# Mutational analysis of a nanobody designed against a bacterial cold shock protein

The target was a cold shock family protein from Pseudomonadota, possibly a single domain of the full protein. Members of this family typically bind single-stranded nucleic acids. The site comprised a patch of exposed aromatic side chains on β-strands, bordered by charged loops.

Target sequence: MTLGQSASHDYESPLRAAERQGRMAMPNGTVKWFNTTKGYGFIAPEGGGKDVFVHISAVEQAGLTGLSDDQKVTFDLIEGRDGRQMAGNLKPE

Starting nanobody sequence: QVQLVESGGALVQPGGSLRLSCAASGFIEDIIYIRWYRQAPGKEREWVAGMFVYDGETSYEDSVKGRFTISRDDARNTVYLQMNSLKPEDTAVYYCNVETRGEYWGQGTQVTVSS

The predicted pose of the binder on its target:
Amino acid sequence: MTLGQSASHDYESPLRAAERQGRMAMPNGTVKWFNTTKGYGFIAPEGGGKDVFVHISAVEQAGLTGLSDDQKVTFDLIEGRDGRQMAGNLKPE
Amino acid sequence: QVQLVESGGALVQPGGSLRLSCAASGFIEDIIYIRWYRQAPGKEREWVAGMFVYDGETSYEDSVKGRFTISRDDARNTVYLQMNSLKPEDTAVYYCNVETRGEYWGQGTQVTVSS
């Protein structure tokens, strides 16, 4: 009796990577929302993919007081304490 | 202005269970992350478990996966760490950590697992 999980688990397809056409993409994104009272927000990365968490401390380290919806930024993906990738080294465009 | 007080640390035998509590008091900003850390004698403090409050996603250090569970009770402003199948290597001072716009730590509670 086999009680395995499905062998057809879909990996995020290479198609999304191919949409970038092999170009080295700068870590760029567009601020989806940011709430200074809550102290965090999310950035939609250029070319798609999962939204990237950004903590207000990264915004303050960039010399900013907050981010605006639809603002263009560059950032690095860094690994947070809990293994969640998040934005670091923010720069407004 | 915010205090975190851990409790529930005890001496237990290997294979036992224990639940740690972390009570928050004072004015608390919107909570972003809830975490537990531990520090064994002679070692650096290490992350054990975390919860991202926005979506409730939990994560665990590899050696505690399947044995430890982080949870919270917002009505009581309390964070928990349920620890099952305890091993001697789990012996440590356990610290509650809450990340808001800032960061807050509790004083720690001692867990000792010894036969």

Residues are numbered sequentially along each chain, without an antibody numbering scheme. In the starting complex, binder Ile32 and Tyr33 in CDR1, with Phe52 and Tyr54 in CDR2, covered the patch formed by target Trp33, Tyr40, Phe42 and Phe53. CDR3 reached target His55 and Arg81.

All structures and effects on binding described here were computed, and none was measured experimentally. Each variant was compared with its parent sequence, the best design available at that point.

## 1. D30N and Y33F

Both mutations lay in CDR1, where Asp30 formed a salt bridge with target Lys38 and Tyr33 rested against target Phe53 and Asp82. The variant was predicted to bind better and became the parent sequence.

Asn30 stayed against Lys38 without the salt bridge, while Phe33 touched target Phe53 and Arg84. Binder Phe52 gained contact with target Tyr40, and binder Asp55 lost its salt bridge to Arg84. Removing the tyrosine hydroxyl may have improved the fit on the aromatic patch, although neither mutation was tested alone.

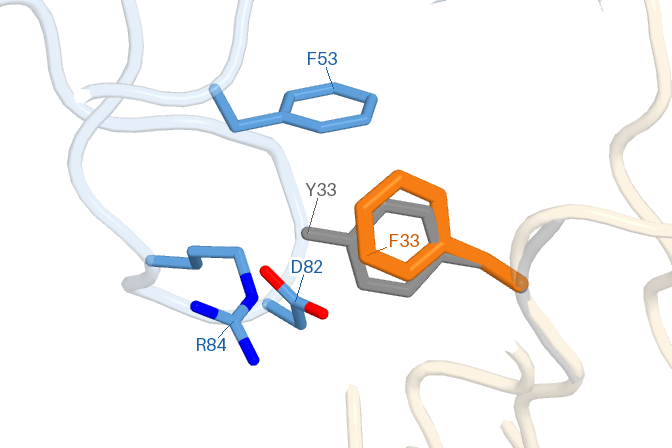
Y33F beside target Phe53, Asp82 and Arg84, with the old binder laid onto the new pose (old side chain gray, new side chain orange, target residues blue). These views use one predicted model apiece and draw its polar contacts as dashes; some don't hold up in repeat predictions, and the text doesn't count them.

## 2. I32V and Y54R

Binder Ile32 lay against target Tyr40 and Phe53, and binder Tyr54 against target Trp33, Tyr40 and Phe42. Replacing them with valine and arginine was expected to hurt binding severely.

Val32 kept the same partners, whereas Arg54 reached only Tyr40. The shorter valine may have filled its space less well, and arginine brought a charge onto an aromatic surface, but these effects could not be separated.

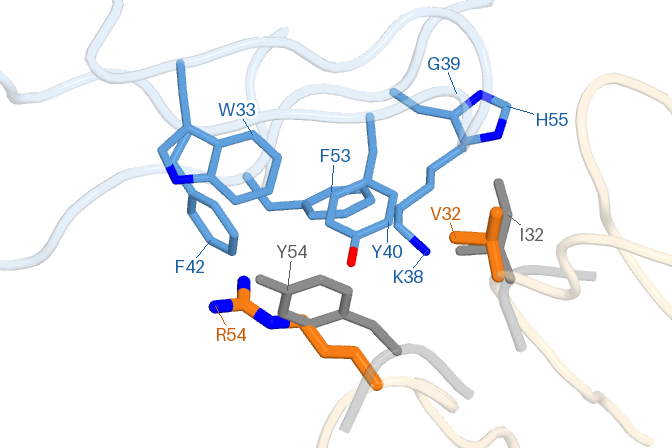
I32V and Y54R with target Trp33, Tyr40, Phe42 and Phe53.

## 3. R35L and N97P

In CDR1, Arg35 formed a salt bridge with target Asp82 while lying near the like charge of target Arg81. Asn97 in CDR3 only grazed Arg81. By the model, this variant was less likely to bind.

Leu35 touched Arg81 and Asp82, Pro97 had no steady partner, and framework Trp47 gained a hydrogen bond to the Arg81 backbone. The lost charge pair may have outweighed these new contacts, or proline may have strained the base of CDR3.

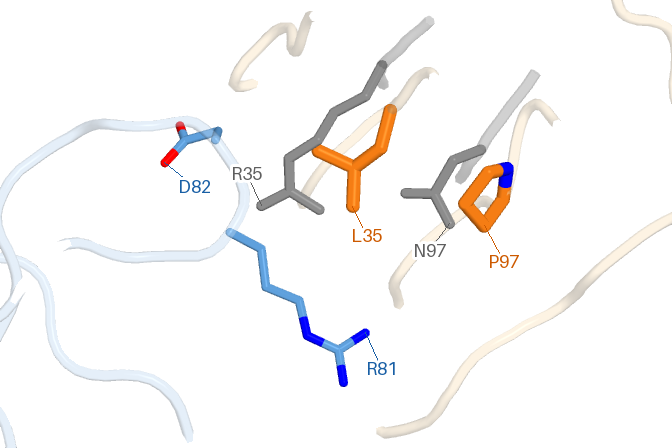
R35L and N97P beside target Arg81 and Asp82.

## 4. F33W, G102H and E103N

Binder Phe33 touched target Phe53 and Arg84. In CDR3, Gly102 made no steady contact and Glu103 formed a salt bridge with target Arg81. The variant was predicted to bind more weakly.

In a shifted pose, the new tryptophan kept contact with Phe53 and hydrogen-bonded to target Asp82. His102 found no partner, and Asn103 merely brushed target Tyr11. Loss of the Arg81 salt bridge was a plausible cost, as was accommodating the larger ring.

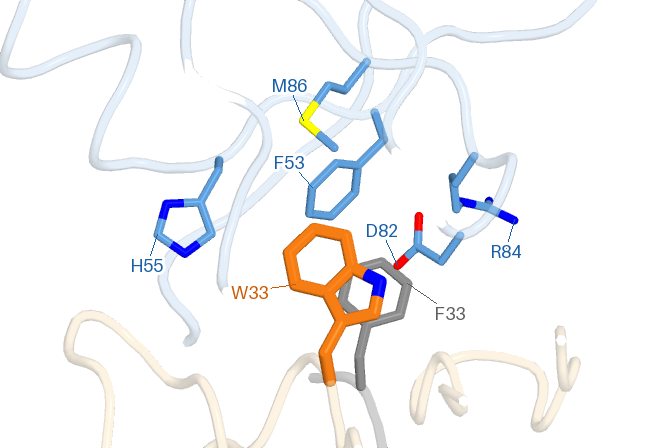
F33W among target Phe53, His55, Asp82, Arg84 and Met86.

## 5. S59H, E99Q and T100H

Ser59 in CDR2 lightly touched target Asp82. In CDR3, Glu99 and the backbone of Thr100 hydrogen-bonded to target His55. Together, the mutations were expected to hurt.

His59 settled against Asp82 and Gln99 kept its hydrogen bond, but His100 scarcely reached His55. Binder Phe33 also lost contact with target Arg84. A looser hold on His55 probably contributed.

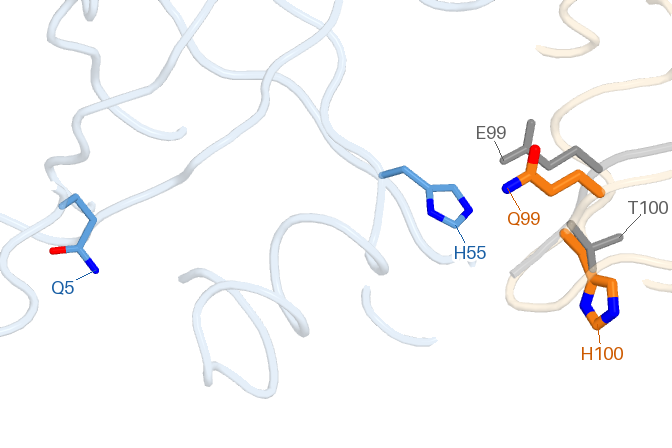
E99Q and T100H with target Gln5 and His55.

## 6. I32V, T100S and G102A

Each mutation added or removed just a methyl group. Binder Ile32 had touched target Tyr40 and Phe53, the Thr100 backbone had bonded to target His55, and Gly102 had no steady partner. The variant was predicted to bind far worse.

No reliable pose emerged, so contacts could not explain the result. I32V was shared with variant 2, suggesting that the full isoleucine side chain mattered, though it was never changed alone.

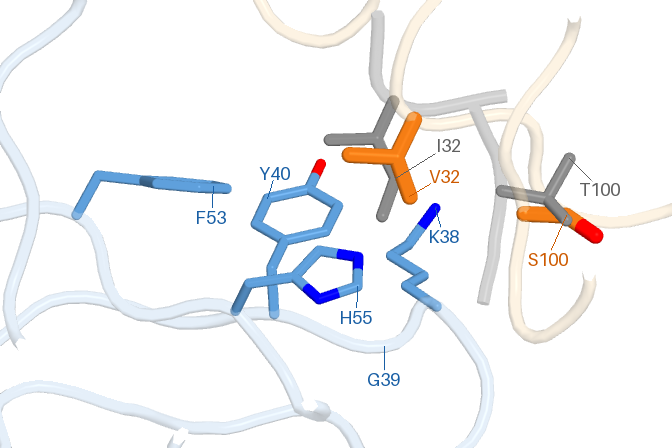
I32V and T100S near target Tyr40, Phe53 and His55.

## 7. F33I, R35Y and E103K

In the parent sequence, Phe33 met target Phe53 and Arg84, while Arg35 and Glu103 paired with target Asp82 and Arg81, respectively. The model made this variant much less likely to bind.

The pose shifted, leaving Ile33 and Lys103 without steady contacts and Tyr35 only just touching Asp82. Removing aromatic packing and charge pairing together probably cost too much, and Lys103 may also have been repelled by Arg81.

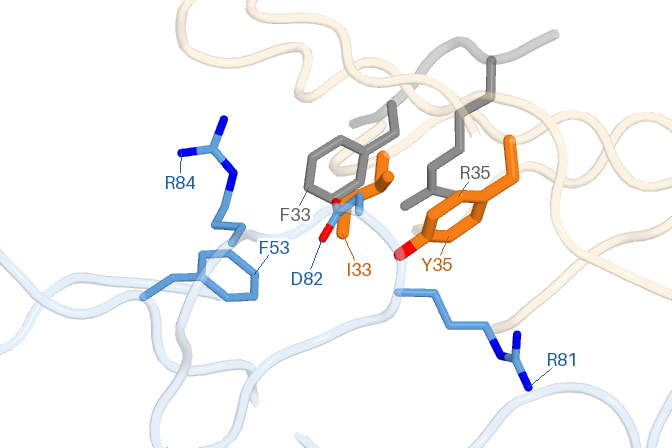
F33I and R35Y with target Phe53, Arg81, Asp82 and Arg84.

## 8. N30G and N97G

Glycine replaced binder Asn30, which lay against target Lys38, and binder Asn97, which skimmed target Arg81. The resulting nanobody was predicted to bind more weakly.

With the pose shifted, Gly30 hardly touched Lys38 and Gly97 made no steady contact. Reduced packing and a more flexible backbone were both possible causes.

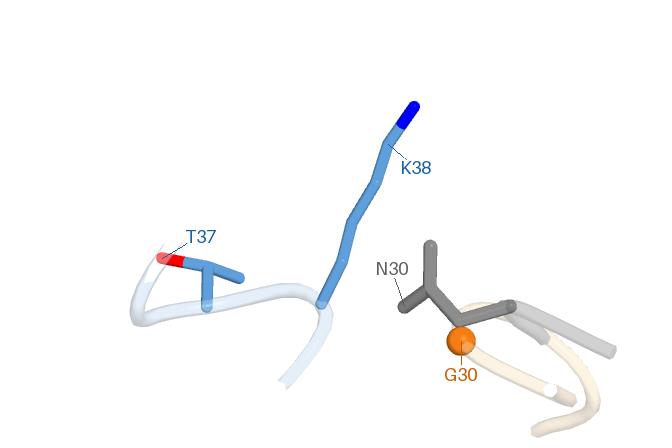
N30G beside target Thr37 and Lys38.

## 9. F33V, E103V and Y104R

Binder Phe33 contacted target Phe53 and Arg84, Glu103 paired with target Arg81, and the neighbouring Tyr104 had no steady partner. These mutations were expected to hurt greatly.

The nanobody could not be placed with confidence. As in variant 7, both the ring at position 33 and the acid at position 103 were gone, suggesting that at least one was important.

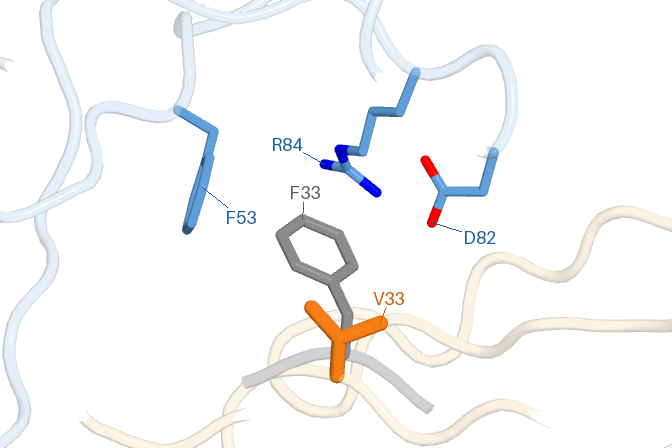
F33V with target Phe53, Asp82 and Arg84.

## 10. F52W, Y54V and T100S

Binder Phe52 sat among target Tyr40, Phe42, Phe53 and Arg84, and binder Tyr54 touched target Trp33, Tyr40 and Phe42. The Thr100 backbone bonded to target His55. This variant was predicted to bind far more weakly.

There was no dependable pose to interpret. Tryptophan may have been too bulky for the central position of Phe52, but the other mutations could also have been responsible.

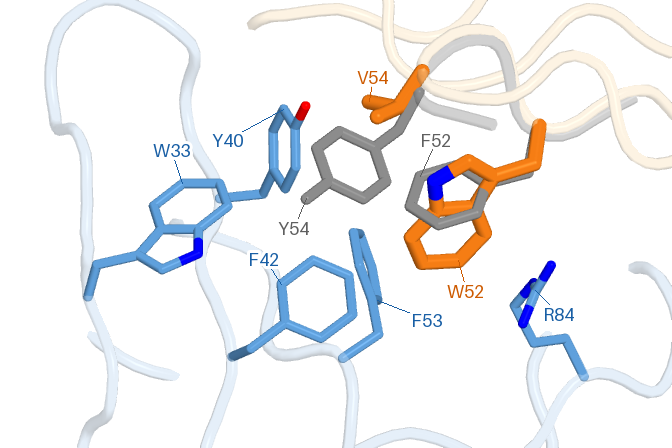
F52W and Y54V laid onto the earlier design's pose, with target Trp33, Tyr40, Phe42, Phe53 and Arg84.

## 11. E103W and Y104W

Tryptophans replaced adjacent CDR3 residues: Glu103, the salt-bridge partner of target Arg81, and Tyr104, which made no steady contact. The variant was predicted to bind worse.

Neither tryptophan engaged the target consistently, and binder Asn30 lost contact with target Lys38. The added bulk apparently offered nothing to replace the salt bridge.

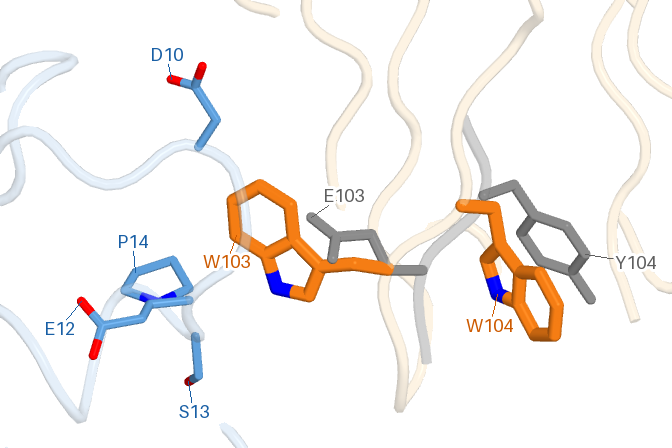
E103W and Y104W with target Asp10, Glu12, Ser13 and Pro14, the old binder laid onto the new pose.

## 12. R35K and T58L

Binder Arg35 paired with target Asp82 close to target Arg81, whereas Thr58 in CDR2 had no steady target contact. This variant was predicted to bind more tightly, and both mutations entered the parent sequence.

Lys35 kept the salt bridge and lay against Asp82, without the close approach to Arg81. Elsewhere, binder Phe52 and Glu57 lost their contacts with target Arg84. Lysine's more compact charged group may have reached Asp82 with less repulsion. The contacts did not reveal any role for Leu58.

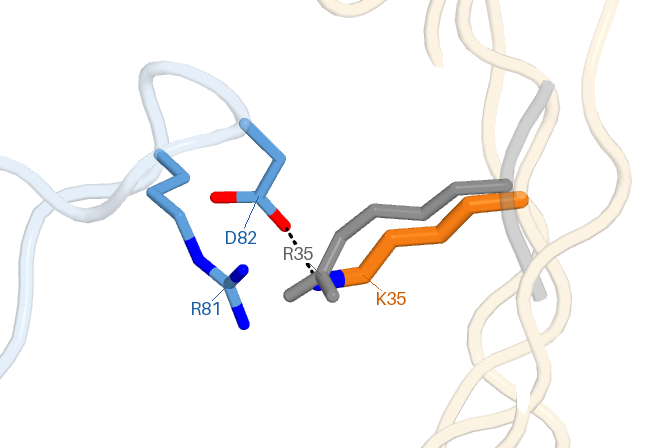
R35K beside target Arg81 and Asp82.

## 13. N30P, I32D and Y54D

In the new parent sequence, Asn30 touched target Lys38, Ile32 touched target Tyr40 and Phe53, and Tyr54 touched target Trp33 and Tyr40. By the model, the variant was far less likely to bind.

Its pose was uncertain. Burying carboxylates against aromatic rings strips away water without supplying a countercharge, which probably disfavored the aspartates. Proline may also have distorted CDR1.

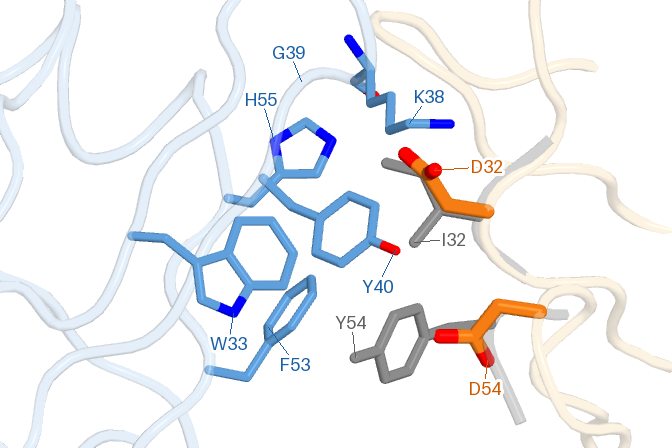
I32D and Y54D laid onto the earlier design's pose, near target Trp33, Tyr40 and Phe53.

## 14. N30Q and E99S

Binder Asn30, against target Lys38, was lengthened, and binder Glu99, hydrogen-bonded to target His55, was shortened and neutralized. The pair was expected to hurt binding substantially.

No trustworthy pose was obtained. Serine may have been too short to reach His55, which glutamine had still reached in variant 5, although a cost from Gln30 could not be excluded.

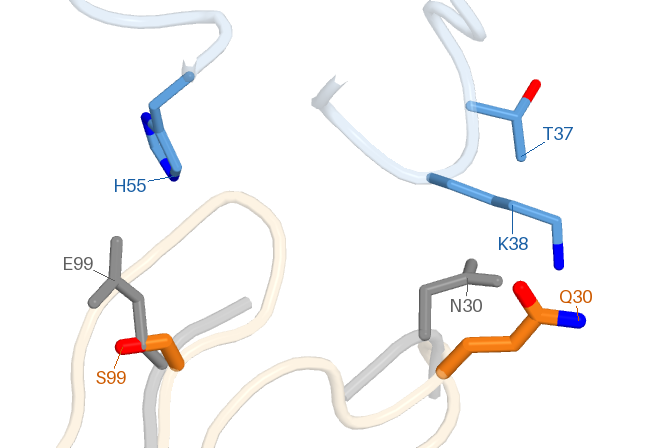
N30Q and E99S laid onto the earlier design's pose, with target Thr37, Lys38 and His55.

## 15. N30H, F52S and E103D

Binder Asn30 contacted target Lys38, binder Phe52 covered target Tyr40, Phe42 and Phe53, and Glu103 paired with target Arg81. The variant was predicted to bind much worse.

The nanobody adopted a different pose. His30 hydrogen-bonded to target Trp33 and Asp51, Ser52 brushed target Leu3, and Asp103 paired with Lys38. Losing the Phe52 ring plausibly removed an anchor for the original orientation.

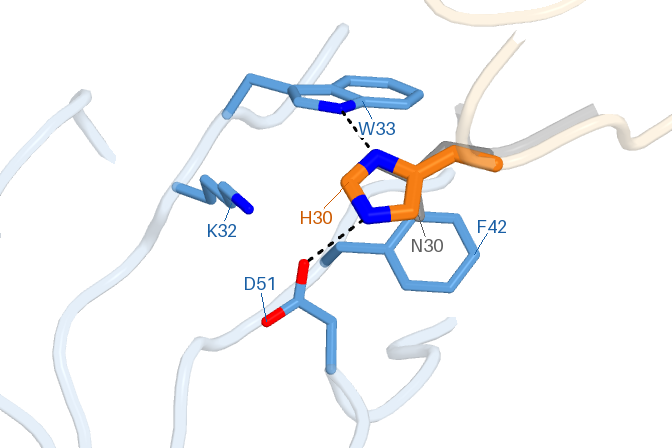
N30H with target Lys32, Trp33, Phe42 and Asp51, the old binder laid onto the new pose.

## 16. I34A, Y54P and D55N

Binder Tyr54 rested on target Trp33 and Tyr40, while Ile34 in CDR1 and Asp55 in CDR2 had no steady target contacts. The mutations were expected to help and were carried forward.

The pose shifted, with Pro54 touching only Tyr40 and binder Phe52 losing contact with target Phe53. Ala34 and Asn55 found no partners, so the contact changes did not explain the gain. Proline may have stabilized a useful CDR2 turn, but its effect was not isolated.

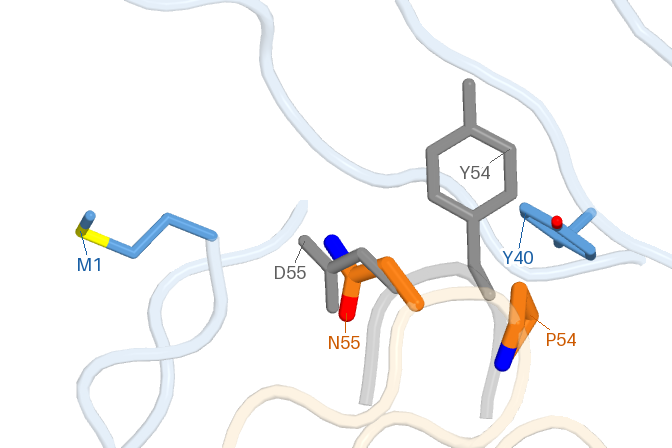
Y54P and D55N with target Met1 and Tyr40, the old binder laid onto the new pose.

## The final design

Variant 16 was the best design overall and was predicted to bind far better than the starting nanobody, with a confidently modelled interface. It carried D30N, Y33F, I34A, R35K, Y54P, D55N and T58L.

Final sequence: QVQLVESGGALVQPGGSLRLSCAASGFIENIIFAKWYRQAPGKEREWVAGMFVPNGELSYEDSVKGRFTISRDDARNTVYLQMNSLKPEDTAVYYCNVETRGEYWGQGTQVTVSS

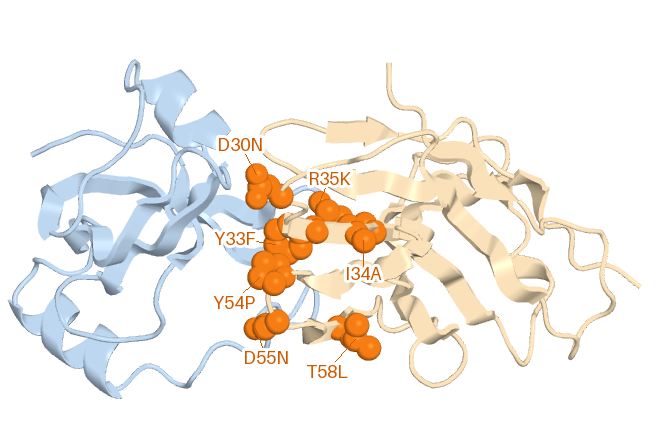
The whole final complex, with the target pale blue, the binder pale orange and side chains that differ from the start as orange spheres.

## What the target wants from a binder

Because mutations always came in groups, preferences at single positions remained inferences. The predictions favored a nonpolar centre, with binder Ile32 on target Tyr40 and Phe53, Phe33 on target Phe53 and Arg84, and Phe52 on target Tyr40 and Phe42. Binder position 54 did not require an aromatic ring, since proline was accepted, although variants with arginine, valine or aspartate there fared poorly.

Around this centre, the predictions favored polar side chains of suitable charge and reach. Binder Lys35 paired with target Asp82, despite lying near target Arg84, and Asn30 rested against target Lys38. In CDR3, Glu99 and the Thr100 backbone held target His55, and in the final complex Glu99 and Arg101 also formed salt bridges with target Arg84 and Glu60, respectively. Binder Glu103 paired with target Arg81, and every variant that replaced it was predicted to bind worse.

The predictions argued against shrinking binder positions 32, 33 or 52, enlarging either phenylalanine to tryptophan, placing charges on the aromatic patch, removing the positive charge at position 35, or giving up the glutamates at positions 99 and 103.